# A nanobody on the strands and loops of a cyclophilin-like domain

The surface in question belongs to a cyclophilin TM1367-like domain-containing protein, and the sequence here may be just one domain of it. It combines strands bearing aromatic side chains, a short helical stretch, and loops that mix prolines with hydrophobic and charged residues.

Target: MGKSIRIVSKGVVVEGRLNDSKTASEIEKLIPLVGRARTWGDEIYFPIPLDREIENGKETVEKGDIGYWPPGRALCLFFGPTPISAPGEIRPAGPVSVVGEMSGDLSALKNVKDGDEVKVEFAD

Starting nanobody (VHH): QVQLVEYGGGSVQAGGYLRLSCVASGSTDKILAMGWYRQAPGKERELVASIYGDGTTLYADSVKGRFTISRDNAKNTVYLQMNSLKPEDTAVYYCAALTFGPEIVIYWGQGTQVTVSS

The two are predicted to dock like this:
Amino acid sequence: MGKSIRIVSKGVVVEGRLNDSKTASEIEKLIPLVGRARTWGDEIYFPIPLDREIENGKETVEKGDIGYWPPGRALCLFFGPTPISAPGEIRPAGPVSVVGEMSGDLSALKNVKDGDEVKVEFAD
Amino acid sequence: QVQLVEYGGGSVQAGGYLRLSCVASGSTDKILAMGWYRQAPGKERELVASIYGDGTTLYADSVKGRFTISRDNAKNTVYLQMNSLKPEDTAVYYCAALTFGPEIVIYWGQGTQVTVSS
């Protein structure tokens, strides 16, 4: 069972949970993470200090998925369609390793803008 | 900055074939994937096919088995071989390049008309 986490930016707090993938276990060791948000449609991403190959790559994801995108060494937070998503799908820029999921009201993430600080920390 | 120029559009009878090409120039070292989208009148733009730097290809269900995407990395060119064309393939076809460094940016070509008559 993966660790509970919280994602915090600009007054937005979103609960999440890491899964038990190897990539998620490596990310767990790096928490707390701090970065500057980049937005791409209804996705927030930021680089993290991890250099790891794709694990069980997903070309589409579900709302709330947390992914790791190797080309950007980036943690990715998916809360709706990206600019290349077809109707009814959420499509990352390229295959991602799904490392966890967020829960609760994800619409609050729409308030996070490019350059806003994003923190990922453990939740009790 | 990436510029994209499409070639190869035109008119063809149902059952026919066309080959599209798209040449990329500019900051091409940042390109992660290239692909083709299409837009028919009154419809949203939709993915047709894409090809990533690692050779991974994706196809819309409506074109699987009929269309083939390929790439010539030395020429920064992507091709779409379109076989067994149907009237419903009629659309403007746009080349797209997905880039990263350090932002994700998508660049679009001007589009090329493909018309398939019954």

Residues are numbered sequentially along each chain, without an antibody numbering scheme. All structures and outcomes below are computed predictions, and none is a measurement. A script chooses the mutations, and each mutant is built on and compared with the reference, the best design so far. The first reference is the starting nanobody, which the calculation cannot place reliably on the target.

## CDR3 and its neighbouring loops

The first mutant combines L32→M in CDR1, L58→Y in CDR2, and F100→Y and I104→P in CDR3. It ranks worse. The pose is uncertain before and after, so contacts offer no explanation, and the starting sequence stays.

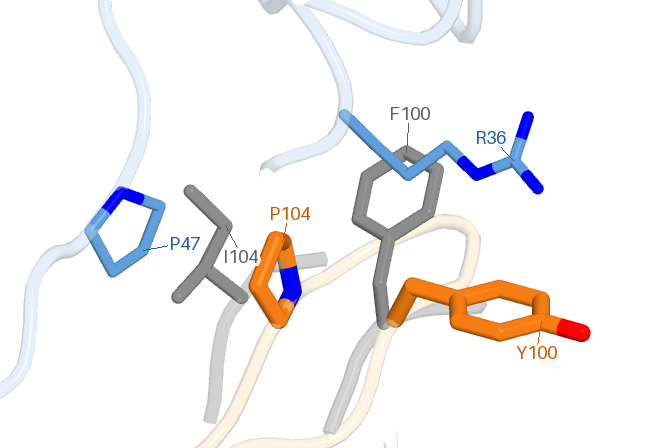
F100→Y and I104→P with target R36 and P47, the old binder laid onto the new pose; in close-ups, old side chains are gray, new ones orange and target residues blue. Only one of the repeated predictions is pictured each time, with dashes for its possible hydrogen bonds; the text follows the consensus of the predictions, so the two can differ.

With F100→Y, E103→W, I104→L and I106→K, all in CDR3, predicted binding is reduced. The loop trades an acid for a large aromatic and gains a positive charge, but no dependable interface emerges, and no single mutation can be blamed.

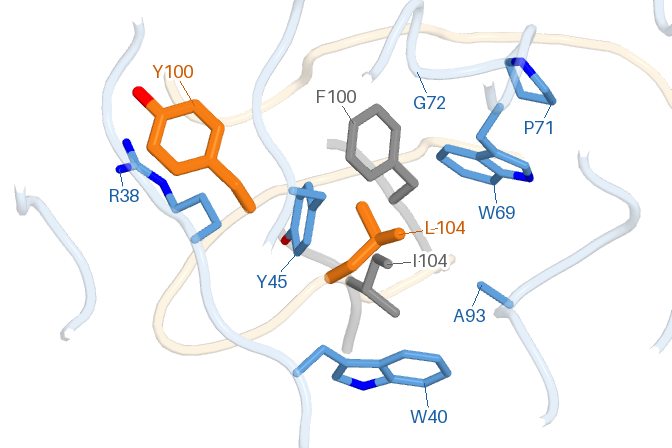
I104→L and F100→Y with target R38, W40, Y45 and W69.

T56→K in CDR2 leaves predicted binding unchanged. The threonine had no reliable placement, and the lysine only grazes target I54. The mutation is set aside.

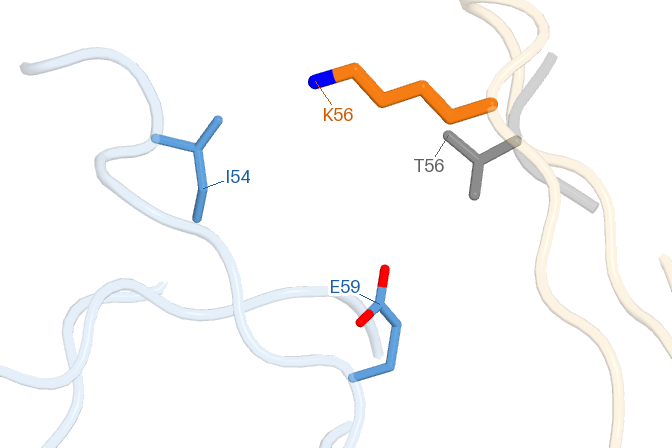
T56→K with target I54 and E59.

Next come L58→K, F100→R, E103→K and I104→V, and predicted affinity falls. This set makes the loops much more positive and removes hydrophobic bulk, without settling the binder anywhere on the target.

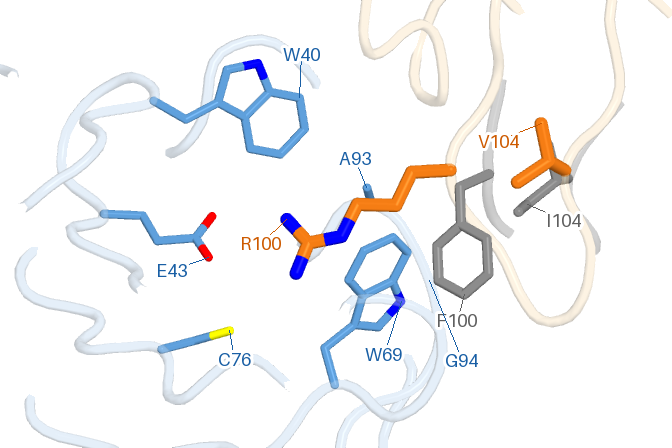
F100→R and I104→V with target W40, E43 and W69, the old binder laid onto the new pose.

P102→E ranks about level with the reference and is not kept. Replacing a rigid CDR3 proline with a flexible acid leaves the pose just as uncertain.

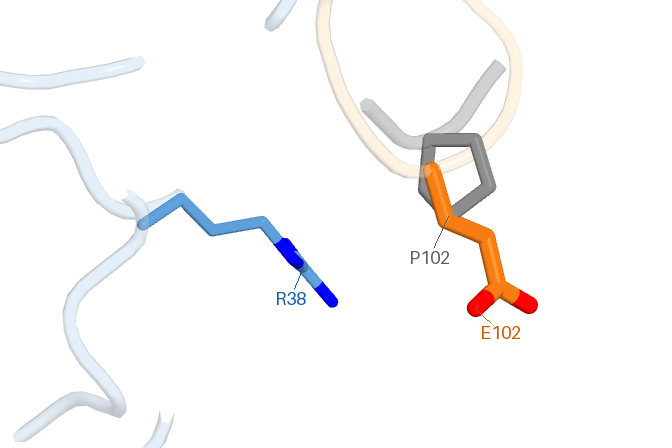
P102→E with target R38.

## Positions across the three CDRs

The combination of L32→Y, Y52→W and E103→W is disfavored by the calculation. Each CDR receives a larger aromatic. Such rings often anchor interfaces, but these find no reliable partners.

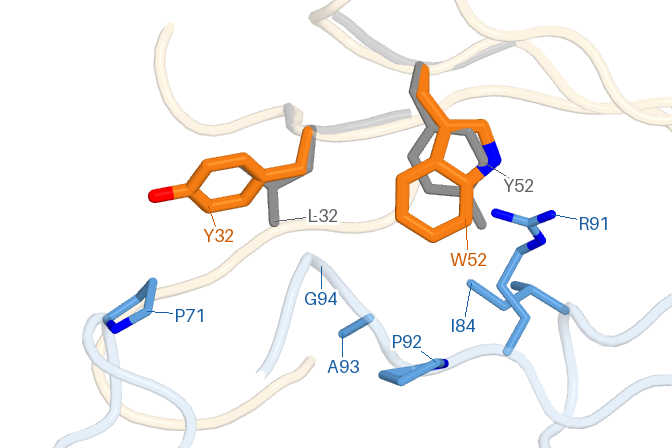
Y52→W and L32→Y with target P71, I84 and R91, the old binder laid onto the new pose.

I104→S on its own ranks worse. Losing hydrophobic surface in CDR3 may be the cost, though neither version has a trustworthy pose to support that inference.

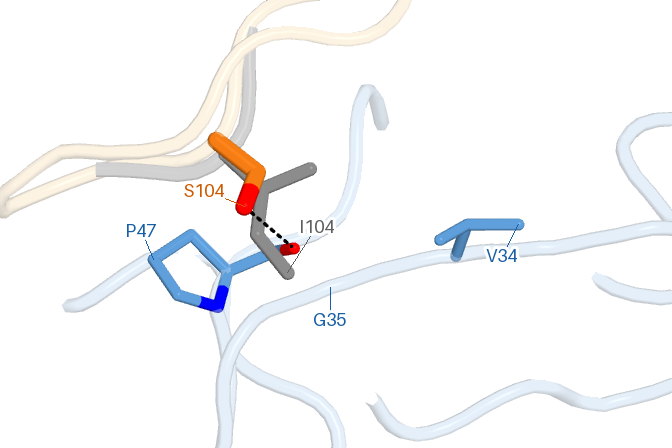
I104→S with target V34, G35 and P47, the old binder laid onto the new pose.

Predicted binding is also reduced by Y52→N. A small amide replaces a CDR2 aromatic in a binder that remains poorly placed, so the cause is unclear. The starting sequence is still the reference.

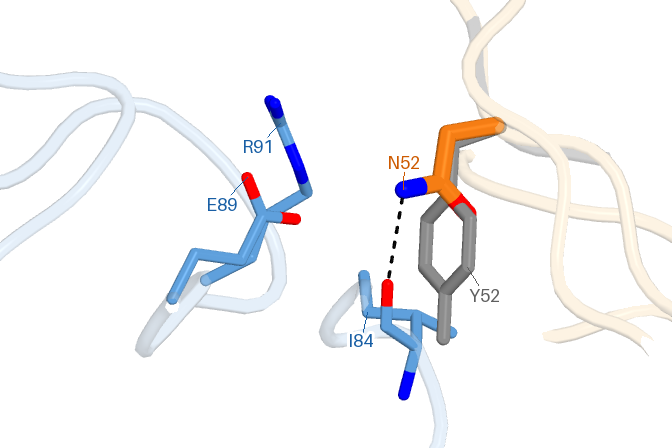
Y52→N with target I84, E89 and R91, the old binder laid onto the new pose.

The next mutant carries L32→I, L58→V, E103→R and I104→L. Predicted binding is improved, and it becomes the reference. Where there was no dependable pose, binder L104 now nestles among target W40, Y45, W69 and A93, and makes a backbone hydrogen bond to Y45. Binder R103 forms a salt bridge with target D114, although it also lies near the like-charged R38. Binder I32 rests against target W69, and binder V58 against target E59.

A leucine among aromatic rings, next to a charge pair, is a plausible anchor. Still, the four mutations arrive together, and I104→L has already appeared in a mutant that ranked worse, so it cannot take the credit alone.

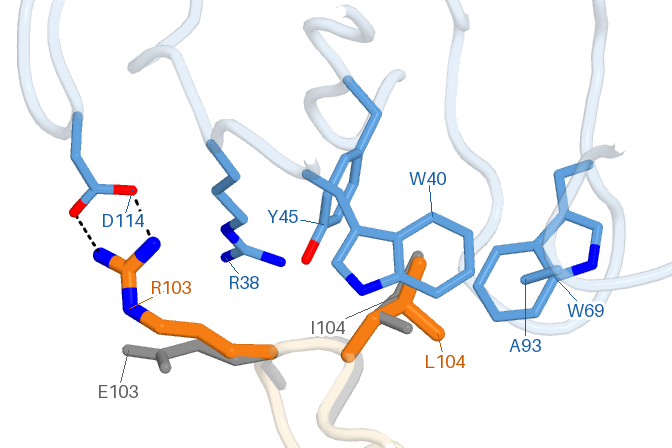
I104→L and E103→R with target R38, W40, Y45, W69, A93 and D114.

Adding A33→L in CDR1 and P102→D in CDR3 is favored by the calculation, and both are carried forward. The alanine had no consistent partner, whereas the longer leucine reaches target I84. Binder position 102 keeps its backbone hydrogen bond to target R38, and an acid may suit that positive neighbourhood, though no salt bridge appears.

The pose also shifts, separating binder E44, L47 and V58 from target P87, R91 and E59, respectively. The gain could come from either mutation or from the new seating.

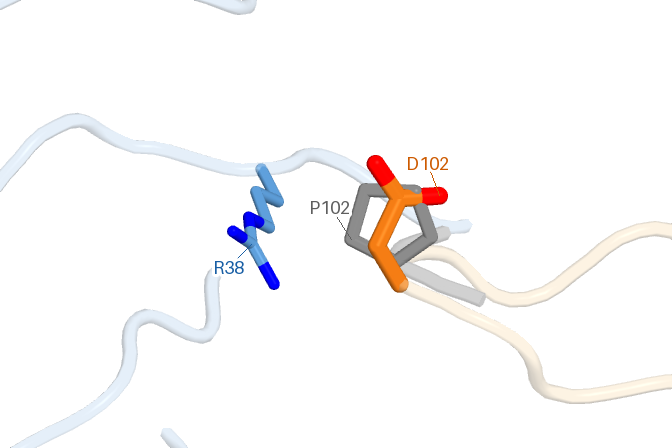
P102→D with target R38.

## CDR2 and the far end of CDR3

T56→K is tried again on the current reference. Predicted affinity rises, and the lysine stays. The threonine only brushed target E59, while the lysine lies along it and forms a salt bridge. Elsewhere, binder Y37 gains a hydrogen bond to the backbone of target P83, and binder L47 and L98 meet target A86 and I84, respectively.

The same mutation made no difference to the starting design. The likely lesson is that a complementary charge helps once the rest of the binder holds it near its partner.

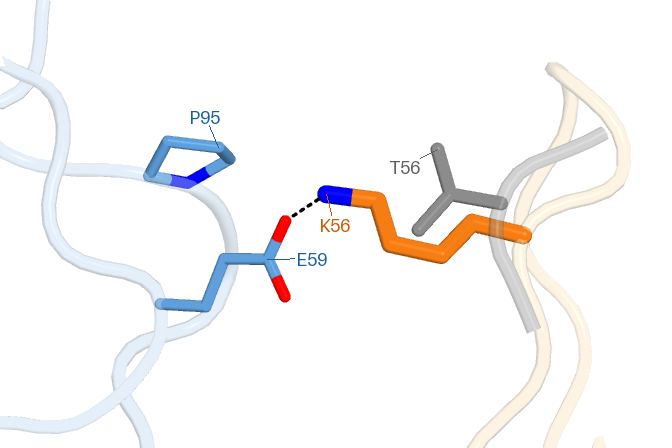
T56→K with target E59 and P95.

I106→M ranks better and joins the reference. The isoleucine made no lasting contact, but methionine leans on target I84, and binder L33 is again seen against that residue. A longer, unbranched side chain probably reaches this hydrophobic spot more easily.

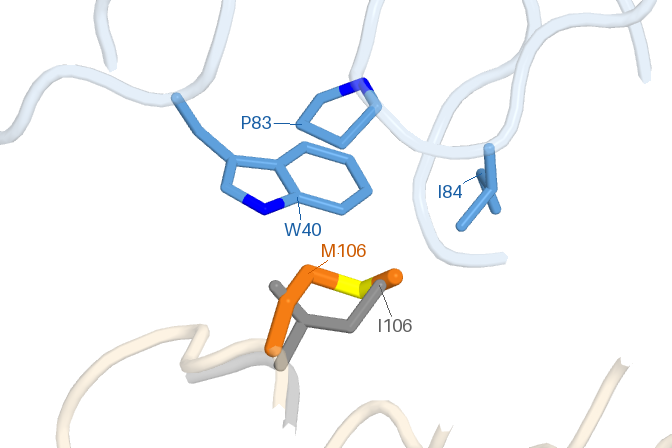
I106→M with target W40, P83 and I84.

With Y52→D, predicted binding is essentially unchanged. The tyrosine only skims target I84, R91, P92 and A93, and the aspartate has no regular partner. The ring seems to contribute little in this pose, but the reference retains it.

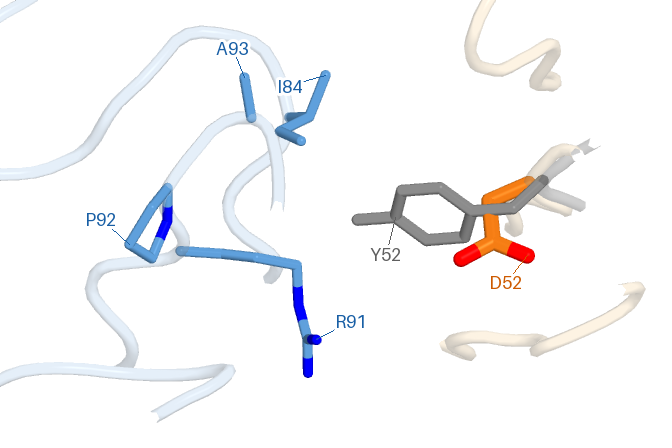
Y52→D with target I84, R91, P92 and A93.

The mutant with K56→H, R103→H and M106→Y ranks far worse. The reference has salt bridges from binder K56 to target E59 and from binder R103 to target D114, with binder M106 against target I84. The mutant can no longer be placed reliably at all. Histidine is shorter and mostly neutral, so it is probably a poor substitute in either bridge, and tyrosine may fit badly where methionine did. These effects cannot be separated.

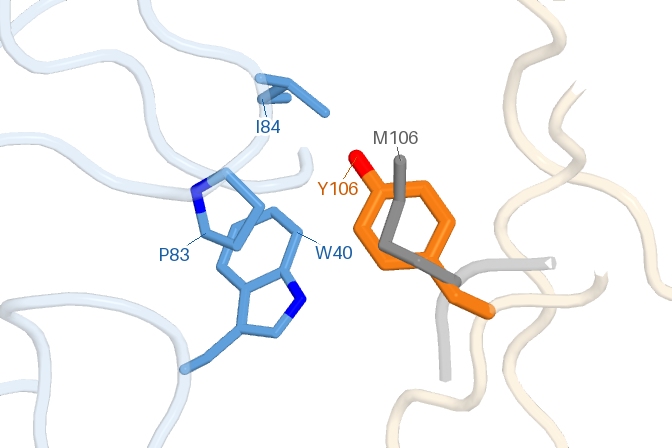
M106→Y with target W40, P83 and I84.

Y52→S makes no appreciable difference to the ranking and is dropped. Like aspartate, serine gives up the tyrosine's glancing contacts and makes no steady ones, which again suggests that they are dispensable here.

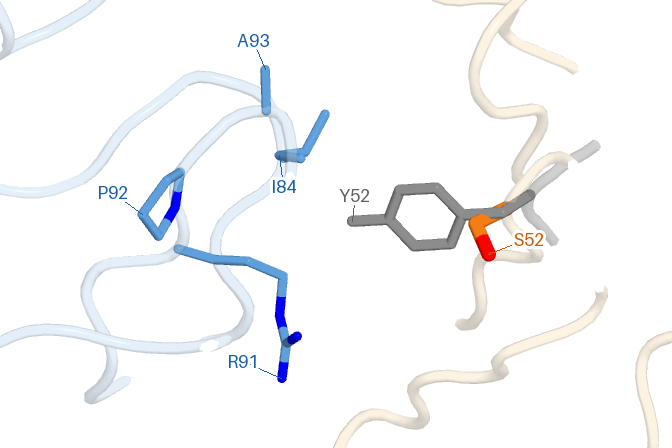
Y52→S with target I84, R91, P92 and A93.

For V58→Q in CDR2, predicted affinity falls. By now the valine sits against target R91, and glutamine keeps that contact while adding a hydrogen bond, so the contacts do not explain the loss. The new bond may not repay the cost of ordering a flexible polar side chain and stripping away its water. Valine stays.

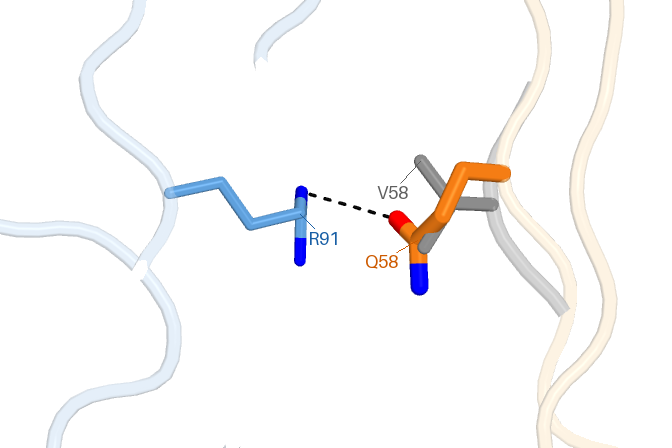
V58→Q with target R91.

Three CDR2 mutations follow together: Y52→R, G53→K and T57→L. Predicted binding is improved, making this the reference. In place of the tyrosine's light touches, binder R52 forms a salt bridge with target E59 and lies against P95. Binder K56 gives up its own bridge to E59, so the acid has in effect changed partners. Binder F100 gains contact with target P71, while binder L98 leaves target A93.

Positions 53 and 57 have no consistent target contact before or after. That makes arginine the likeliest contributor, although no mutant tests it alone.

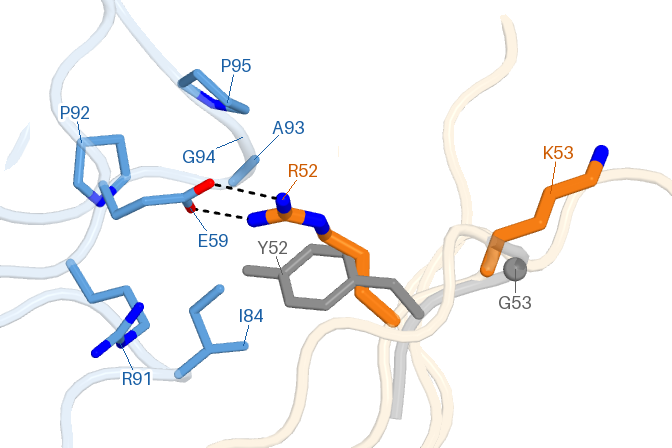
Y52→R and G53→K with target E59, R91 and P95.

## CDR3 position 104

L104→P is strongly disfavored by the calculation. Proline still touches target W40 and Y45, but loses the leucine's contacts with W69 and A93 and the backbone hydrogen bond to Y45. Binder F100 and M106 also lose touch with target G72 and P83, respectively. Proline has a shorter reach, lacks a backbone NH and restricts the loop's shape, any of which could loosen CDR3. The leucine is retained.

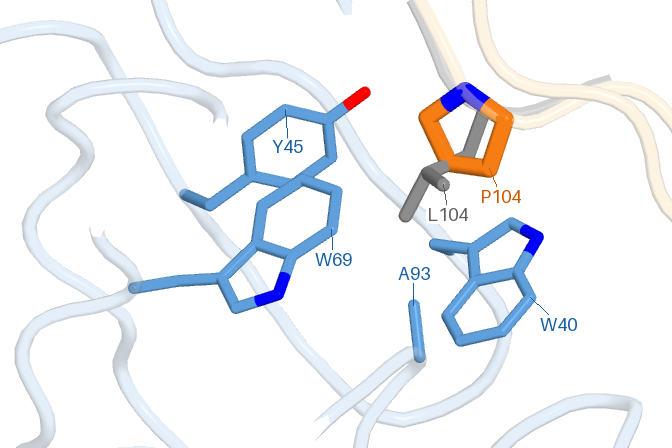
L104→P with target W40, Y45, W69 and A93.

## The interface as a whole

The best design is the one that added Y52→R, G53→K and T57→L. It also carries L32→I, A33→L, T56→K, L58→V, P102→D, E103→R, I104→L and I106→M. It ranks far better than the start, and its predicted interface is confident.

Final nanobody: QVQLVEYGGGSVQAGGYLRLSCVASGSTDKIILMGWYRQAPGKERELVASIRKDGKLVYADSVKGRFTISRDNAKNTVYLQMNSLKPEDTAVYYCAALTFGDRLVMYWGQGTQVTVSS

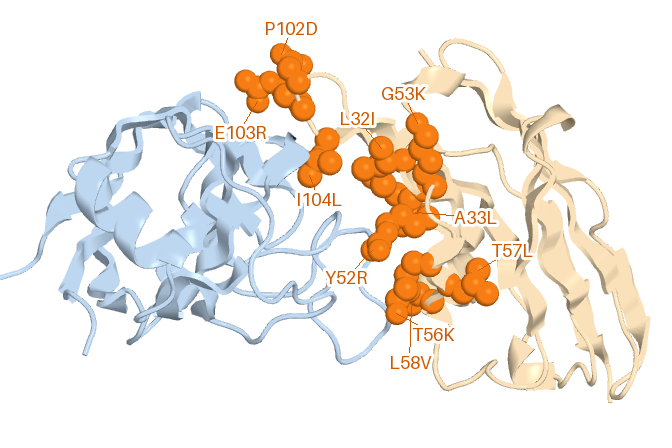
The final complex, with the target pale blue, the binder pale orange and side chains that differ from the start as orange spheres.

Against this target, the predictions favor a hydrophobic CDR3 anchor. Leucine at binder position 104 fits among target W40, Y45, W69 and A93, with its backbone hydrogen bonded to Y45. Beside it, the binder's aromatic F100 covers target W69, P71 and G72, and binder D102 makes a backbone hydrogen bond to target R38.

Target I84 is a second hydrophobic focus, met by the aliphatic side chains of binder L33 and L98 and the flexible M106. The framework helps along the same loop, with binder Y37 bonding to the backbone of target P83 and binder L47 resting on target S85 and A86.

The favored designs also bring long, positive side chains to the target's acids: binder R103 for D114, and binder R52 for E59, with K56 alongside. At binder position 58, compact valine is preferred to glutamine against target R91.

The predictions argue most clearly against proline at binder position 104, and against combining histidines at 56 and 103 with tyrosine at 106. They also give no support to loading the loops with large aromatics or positive charges that lack a well-placed partner.